Target: anti-sigma factor antagonist from Nonomuraea.

Target sequence: MTELAINVQRLPGCHVVHLDGELDRVTRMQLDRTLARLLETDRPKVVIDVTDLDFCDSCGLWALVVGRRQAERRGGTVRLVGVHGPLARLLTLTRLTHLFPPDADPADATGQAADRAVTRTRARPRGWPC

Starting minibinder sequence: SLKELQKILEDFDKAFAEGKMTYESLVKILRSLLKRARKSPKPKQAQTLALILLMMYQAGVGNSSYSPEQKEKLEKIYQEAKEVAKKYKD

Backbone model:
Amino acid sequence: MTELAINVQRLPGCHVVHLDGELDRVTRMQLDRTLARLLETDRPKVVIDVTDLDFCDSCGLWALVVGRRQAERRGGTVRLVGVHGPLARLLTLTRLTHLFPPDADPADATGQAADRAVTRTRARPRGWPC
Amino acid sequence: SLKELQKILEDFDKAFAEGKMTYESLVKILRSLLKRARKSPKPKQAQTLALILLMMYQAGVGNSSYSPEQKEKLEKIYQEAKEVAKKYKD
Repeated sequence: MTELAINVQRLPGCHVVHLDGELDRVTRMQLDRTLARLLETDRPKVVIDVTDLDFCDSCGLWALVVGRRQAERRGGTVRLVGVHGPLARLLTLTRLTHLFPPDADPADATGQAADRAVTRTRARPRGWPC
Repeated sequence: SLKELQKILEDFDKAFAEGKMTYESLVKILRSLLKRARKSPKPKQAQTLALILLMMYQAGVGNSSYSPEQKEKLEKIYQEAKEVAKKYKD
């Protein structure tokens, strides 16, 4: 049974979203709702902690990508911390690691890299994501 | 290896572009990848093969009209590959 627990921690200047369990076609809606709420403000700053995320598929990855784009439209950011396991591998296979750099300012990784990643994702739009 | 995986993805893209993604073709590809993943001596390679399988599953199911019975059998393959992908965290 696929399960995801989401806990939001409010810090000065940002929100930390802790993901525990599995992020896939079934559970992504919980993340979509959480991010929709947090990203409605001006210049939202969100850190998604995936240290306890045991599994992620292409639908889950797409939810993270969409959330990042939504934040950027409002002048904010979405970063990942604790990337490992299936998510780390999936980012490498899809060549999207530049969208979620571990130590870099998101502004350095946006723009042209995001456009190229979208183009590659659009090259497989029917099968990507769910 | 990476070259082998890239070739698998290219072959899948070619079949997909040609509209040849029947249920039987998809099941054959997915089961072949699952068998390779289960027999891989390297856990990192097994995980990579399983994740490629799951990506191909999503592409195939998302762009094809399969019967409910066919989707159920594909879902079972997905769940088996998911278990392989979860075994290795780095």

All structures and the effects of all substitutions were computed predictions, not measurements.

The first candidate changed the binder's N to W at position 63 and K to R at position 82. N63 sat in a loop without lasting target contact. K82, on helix 4, formed salt bridges with target E22 and D24, hydrogen bonded to T2 and lay against F55. Per the prediction, the pair appeared to compromise binding severely, and the starting design remained the incumbent. No reliable bound arrangement emerged. Arginine kept the charge, so its broader head may have fitted poorly, though the tryptophan could also have been responsible.

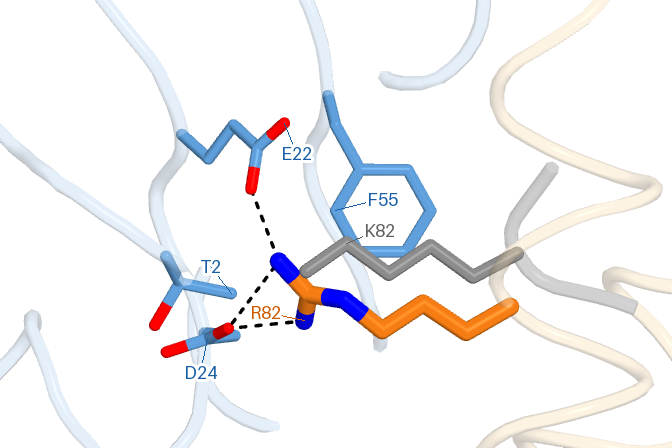
K to R at binder position 82, with the old side chain gray, the new one orange, and target T2, E22, D24 and F55 blue. These views use one predicted model apiece and draw its polar contacts as dashes; a bond that most other predictions lack is treated as absent in the text.

The next candidate had Q to N at position 58, on helix 3, where the glutamine had rested against target C59. It was predicted to outperform the incumbent by a wide margin and took its place. N58 kept that contact and added hydrogen bonds to target D57 and S58. Binder M55 also reached target S58, while binder A59 left target G127. Shortening the side chain by one carbon probably lined its amide up with these polar partners.

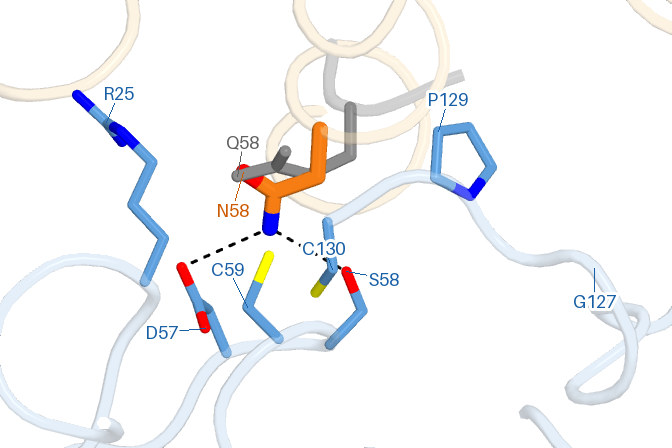
Q to N at binder position 58, with target residues including D57, S58 and C59.

N to K at position 58 was then combined with A to W at position 59. N58 had bonded to target D57 and S58 and touched C59, and A59 had lain against target P129. For this pair, predicted binding was far lower, and both were dropped. The binder could not be placed with confidence. Lysine probably could not reproduce the short amide's hydrogen bonds, but the bulky tryptophan may have contributed.

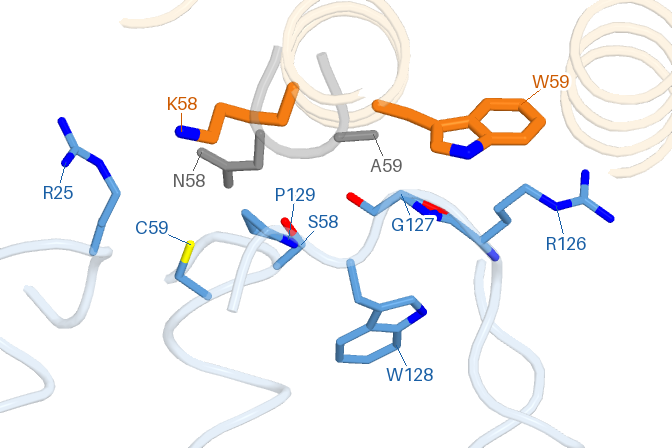
N to K at binder position 58 and A to W at position 59, with target residues including S58, C59, W128 and P129.

Another helix 3 candidate carried M to N at position 55 and Y to W at position 57. M55 had packed against target S58 and L90, while Y57 had only grazed target R25. Under these substitutions, expected affinity went down, and the incumbent stayed. N55 lost target L90 and scarcely reached S58, and W57 leaned on target R25. Binder Q47 gained a hydrogen bond to target R89, but binder Y78 came off target F55. Losing nonpolar contact with the leucine was a plausible cost, although neither substitution was tested alone.

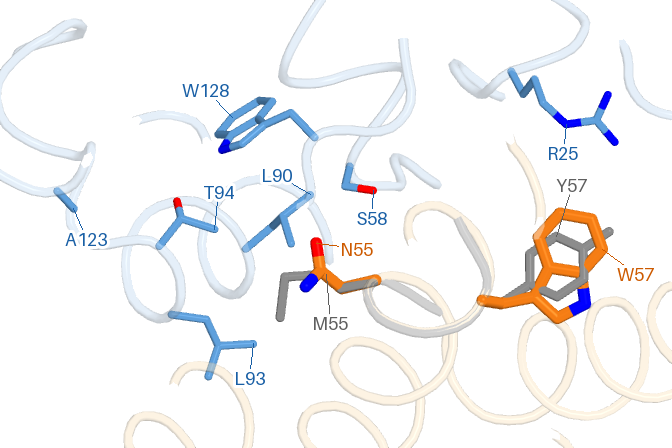
M to N at binder position 55 and Y to W at position 57, with target residues including R25, S58 and L90.

K to E at position 86 replaced a helix 4 lysine that had formed a salt bridge with target E22 and rested on F55. In the computation, it appeared to compromise binding badly and was not kept. There was no trustworthy pose from which to read new contacts. The likely cause was that an attraction became a repulsion beside the target's acidic E22, D24 and D54.

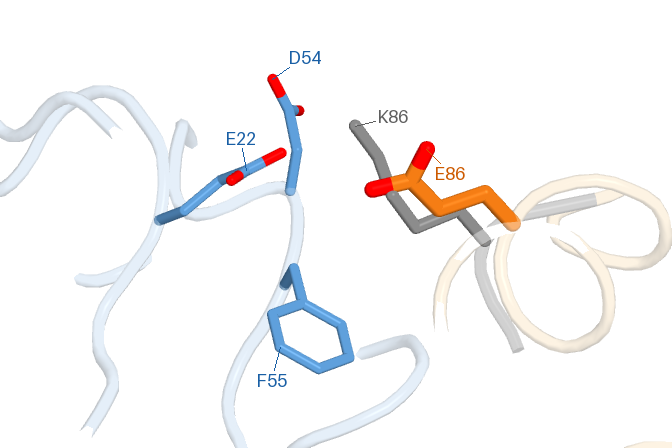
K to E at binder position 86, with the variant overlaid on the earlier design's pose beside target E22, D54 and F55.

K to Q at position 44 was assessed with L to V at position 51, both on helix 3. K44 had touched target R89 despite their shared positive charge, and L51 had packed against target P86 and R89. The candidate was modelled to underperform the incumbent greatly and was set aside. Neither new residue held a contact, and the binder shifted, taking its L54 off target F55 and its M55 off target S58 and L90. Valine may have been too short to fill the leucine's place, though the two effects were not separated.

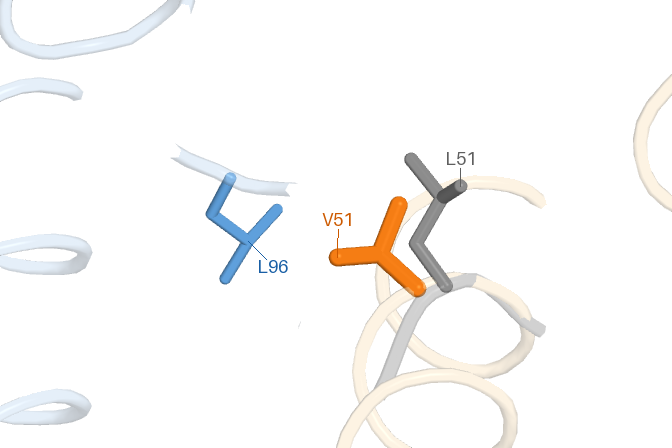
L to V at binder position 51, with the old binder overlaid on the new pose and target L96 drawn.

D to N at position 13, on helix 1, came with S to G at position 64, in a loop. Neither original residue had engaged the target consistently. For this pair, computed binding was about steady, and the incumbent was retained. The new residues made no lasting contact either, which probably explained why removing a charge and loosening a loop mattered so little.

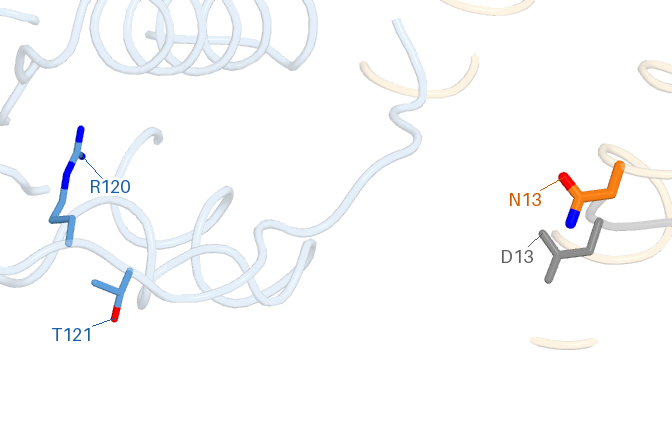
D to N at binder position 13, with target R120 and T121.

The following candidate had M to I at position 55 and A to K at position 59. M55 had contacted target S58 and L90, and A59 had contacted target P129. Under these substitutions, predicted affinity went up, and both joined N58 in the new incumbent. I55 packed against target L90 and W128, and K59 lay along target W128 and P129, although binder Y78 lost its packing with target F55. Isoleucine may have offered a more rigid nonpolar surface and lysine a longer reach, but neither could be credited alone.

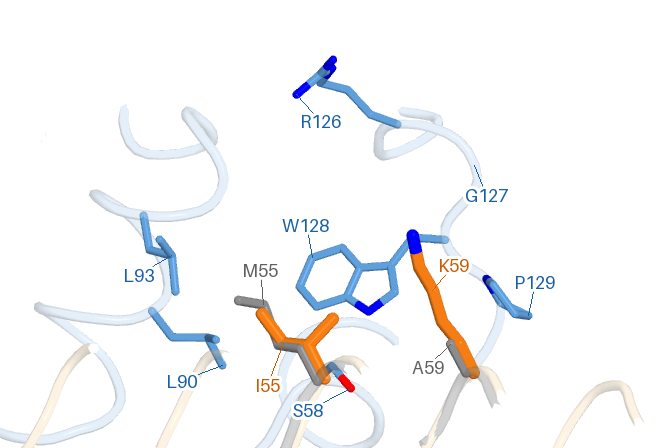
M to I at binder position 55 and A to K at position 59, with target residues including L90, W128 and P129.

Q to A at position 47 trimmed a helix 3 residue that had rested against target R89. Per the prediction, it appeared to be neutral and was not carried forward. A47 still touched that arginine. Contacts also appeared between binder L2 and target T92 and between binder N58 and target P129, and the backbone of binder A85 hydrogen bonded to target R89. The glutamine's amide therefore seemed dispensable.

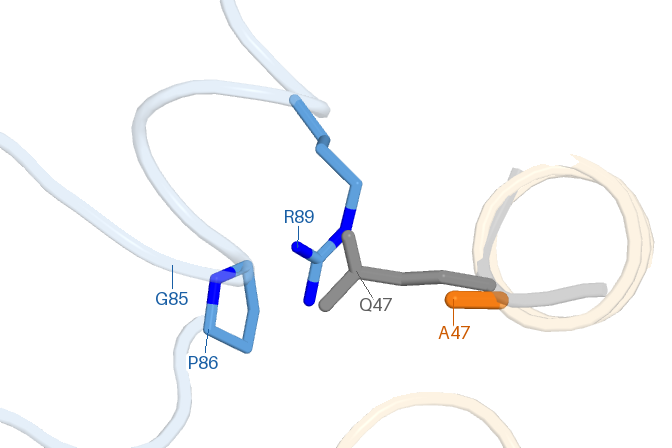
Q to A at binder position 47, with target G85, P86 and R89.

Y to W at position 57 was next assessed with A to W at position 85. In the incumbent, Y57 had no persistent contact, and A85, on helix 4, just brushed target F55 and P86. The candidate was predicted to underperform the incumbent and was dropped. W57 met target R25, and W85 spread over target F55, G85, P86 and R89. Binder L2 gained target T92, but binder K86 left target F55, and binder Q6 lost its hydrogen bond to the backbone of target L93. The large rings may have displaced better interactions than they supplied.

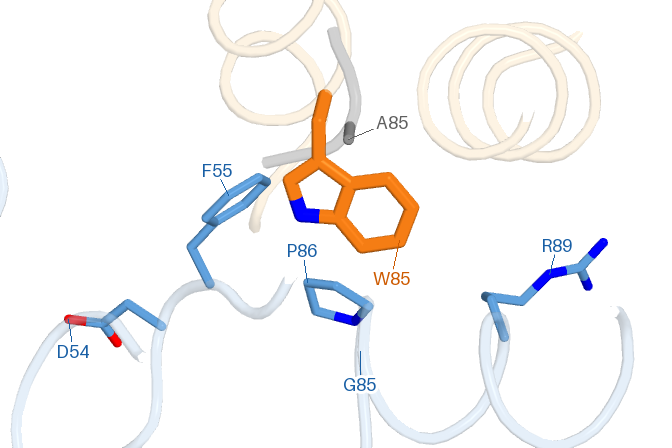
A to W at binder position 85, with target D54, F55, G85, P86 and R89.

One candidate paired N to V at position 58 with K to Y at position 82. N58 had hydrogen bonded to target D57 and S58 and touched C59, while K82 had bridged to target E22 and D24 and lain on F55. For this pair, modelled binding was much lower, so the incumbent stood. Neither replacement found a stable partner, and the binder moved, losing contacts with target R89 and L93. Valine has no side-chain hydrogen bonding and tyrosine no positive charge, so either or both could have released a polar anchor.

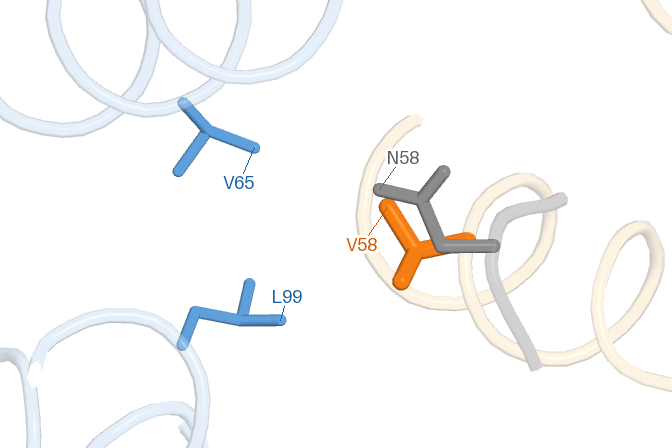
N to V at binder position 58, with the old binder superimposed on the new pose and target V65 and L99 drawn.

E to K at position 10 was tried with I to F at position 55. E10, on helix 1, had formed a salt bridge with target R95, and I55 had packed against target L90 and W128. Under this pair, expected affinity fell sharply, and neither was kept. K10 held no contact, and the new phenylalanine lay against target S58 and P129 instead of L90. Binder Q6 and I52 lost packing with target R95 and L93 respectively, while binder L51 gained target L93 and binder N58 gained target P129. Charge reversal beside the arginine and a ring ill-fitted to the isoleucine's site were both plausible causes.

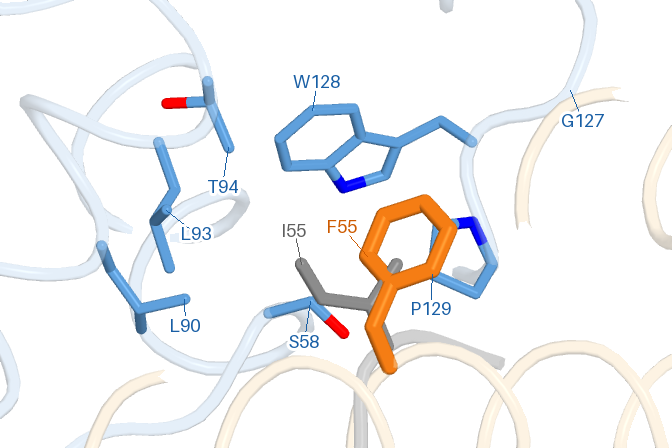
I to F at binder position 55, with target residues including S58, L90, W128 and P129.

D to T at position 90 altered the binder's C-terminal residue, which had made only glancing contact with target H84, G85 and R89. By the computed result, it appeared to be neutral, leaving the incumbent unchanged. T90 merely skimmed target G85. This end of the chain was probably too loosely engaged for its side-chain charge to matter.

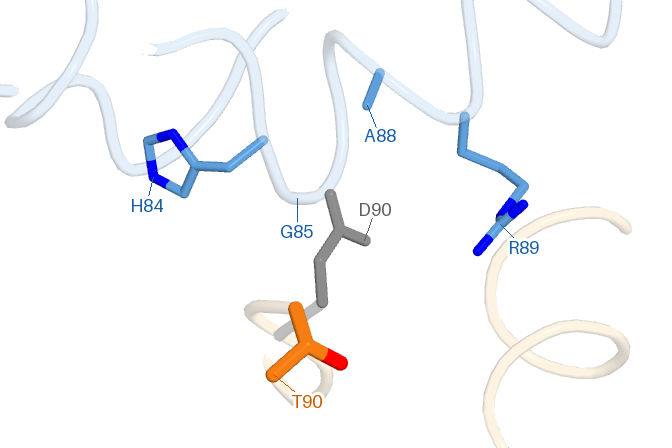
D to T at binder position 90, with target H84, G85, A88 and R89.

Q to M at position 6 was assessed on helix 1. Q6 had hydrogen bonded to target R95 and the backbone of T92 and L93, and had packed against L93 and R95. The candidate was predicted to perform like the incumbent and was not adopted. M6 kept the packing without the hydrogen bonds, while binder L51 gained target L90 and binder Q47 came off target R89. Those bonds may have been worth little more than bonds to water, or nonpolar contact may have compensated.

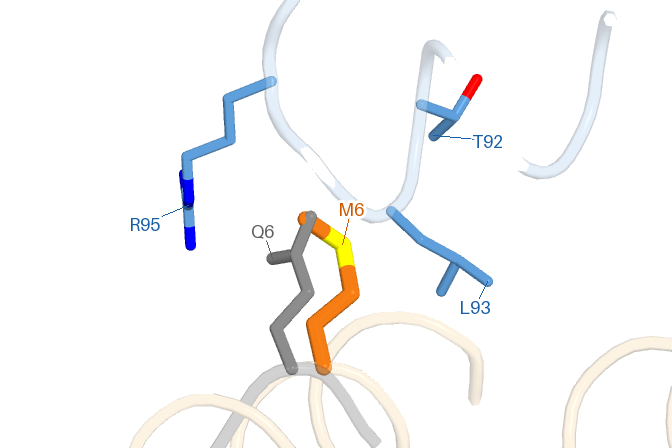
Q to M at binder position 6, with target T92, L93 and R95.

K to D at position 44 reversed the charge of the lysine that had sat against the positive target R89. For this substitution, predicted binding was essentially steady, and K44 was retained. D44 hardly reached the arginine and formed no salt bridge, so any relief of repulsion may have been offset by lost packing. This tolerance suggested that position 51 had mattered more when the two positions were changed together.

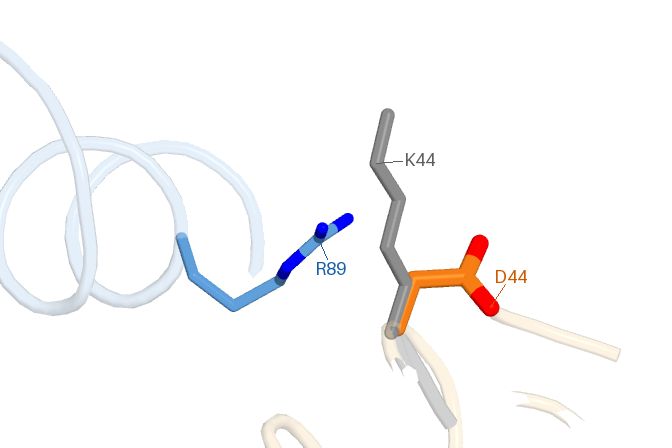
K to D at binder position 44, with target R89.

L to A at position 54 shortened a helix 3 residue that had packed against target F55. Under this substitution, computed affinity went up, and the candidate became the incumbent. A54 only brushed target D57, but binder Y78 now packed against target F55, binder L51 against target L90 and binder K82 against target E22. Removing bulk probably let neighbouring side chains on helices 3 and 4 settle more closely onto the target.

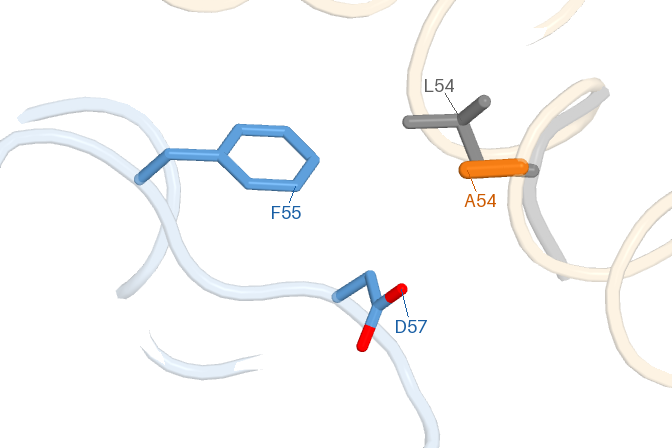
L to A at binder position 54, with target F55 and D57.

The best design overall carried L to A at position 54, M to I at position 55, Q to N at position 58 and A to K at position 59. It was predicted to bind far better than the starting design, with a confidently modelled interface.

Its sequence: SLKELQKILEDFDKAFAEGKMTYESLVKILRSLLKRARKSPKPKQAQTLALILAIMYNKGVGNSSYSPEQKEKLEKIYQEAKEVAKKYKD

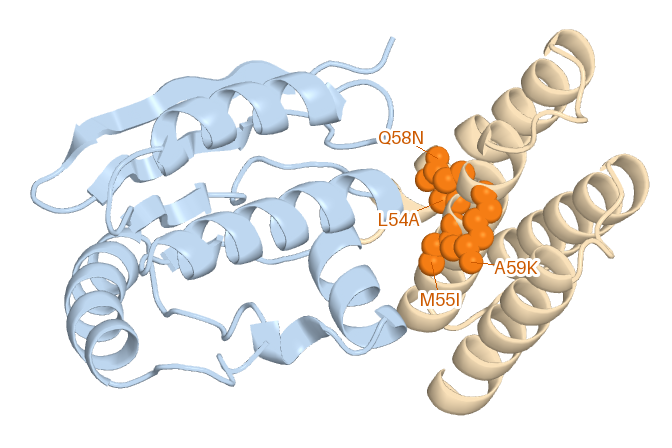
The whole final complex, with the target pale blue, the binder pale orange and the side chains that differ from the start as orange spheres.

The predictions favored a binder anchored by helices 3 and 4. The clearest preferences were a short amide at position 58, hydrogen bonding to target D57 and S58, and lysine over glutamate at position 86, facing target E22. Lysine at position 82, paired with target E22 and D24, and glutamate at position 10, paired with target R95, also seemed preferred, though both were changed only alongside other residues.

Around these polar anchors, the predictions favored moderately sized nonpolar side chains: binder L51, I52 and I55 against the target helix bearing P86, R89, L90 and L93. They also favored a small residue at position 54, with binder Y78, K82, A85 and K86 covering target F55. Binder K59 was favored only as a pair with I55 and held no steady contact in the best design. Positions 6, 13, 44, 47, 64 and 90 each accepted a substitution with little predicted effect.

The predictions weighed against reversing salt-bridge charges, replacing N58, shortening L51, putting a polar or aromatic residue at position 55, and adding tryptophan at positions 57, 59, 63 or 85. Apart from the reversal at position 86, each of these cautions rested on paired substitutions.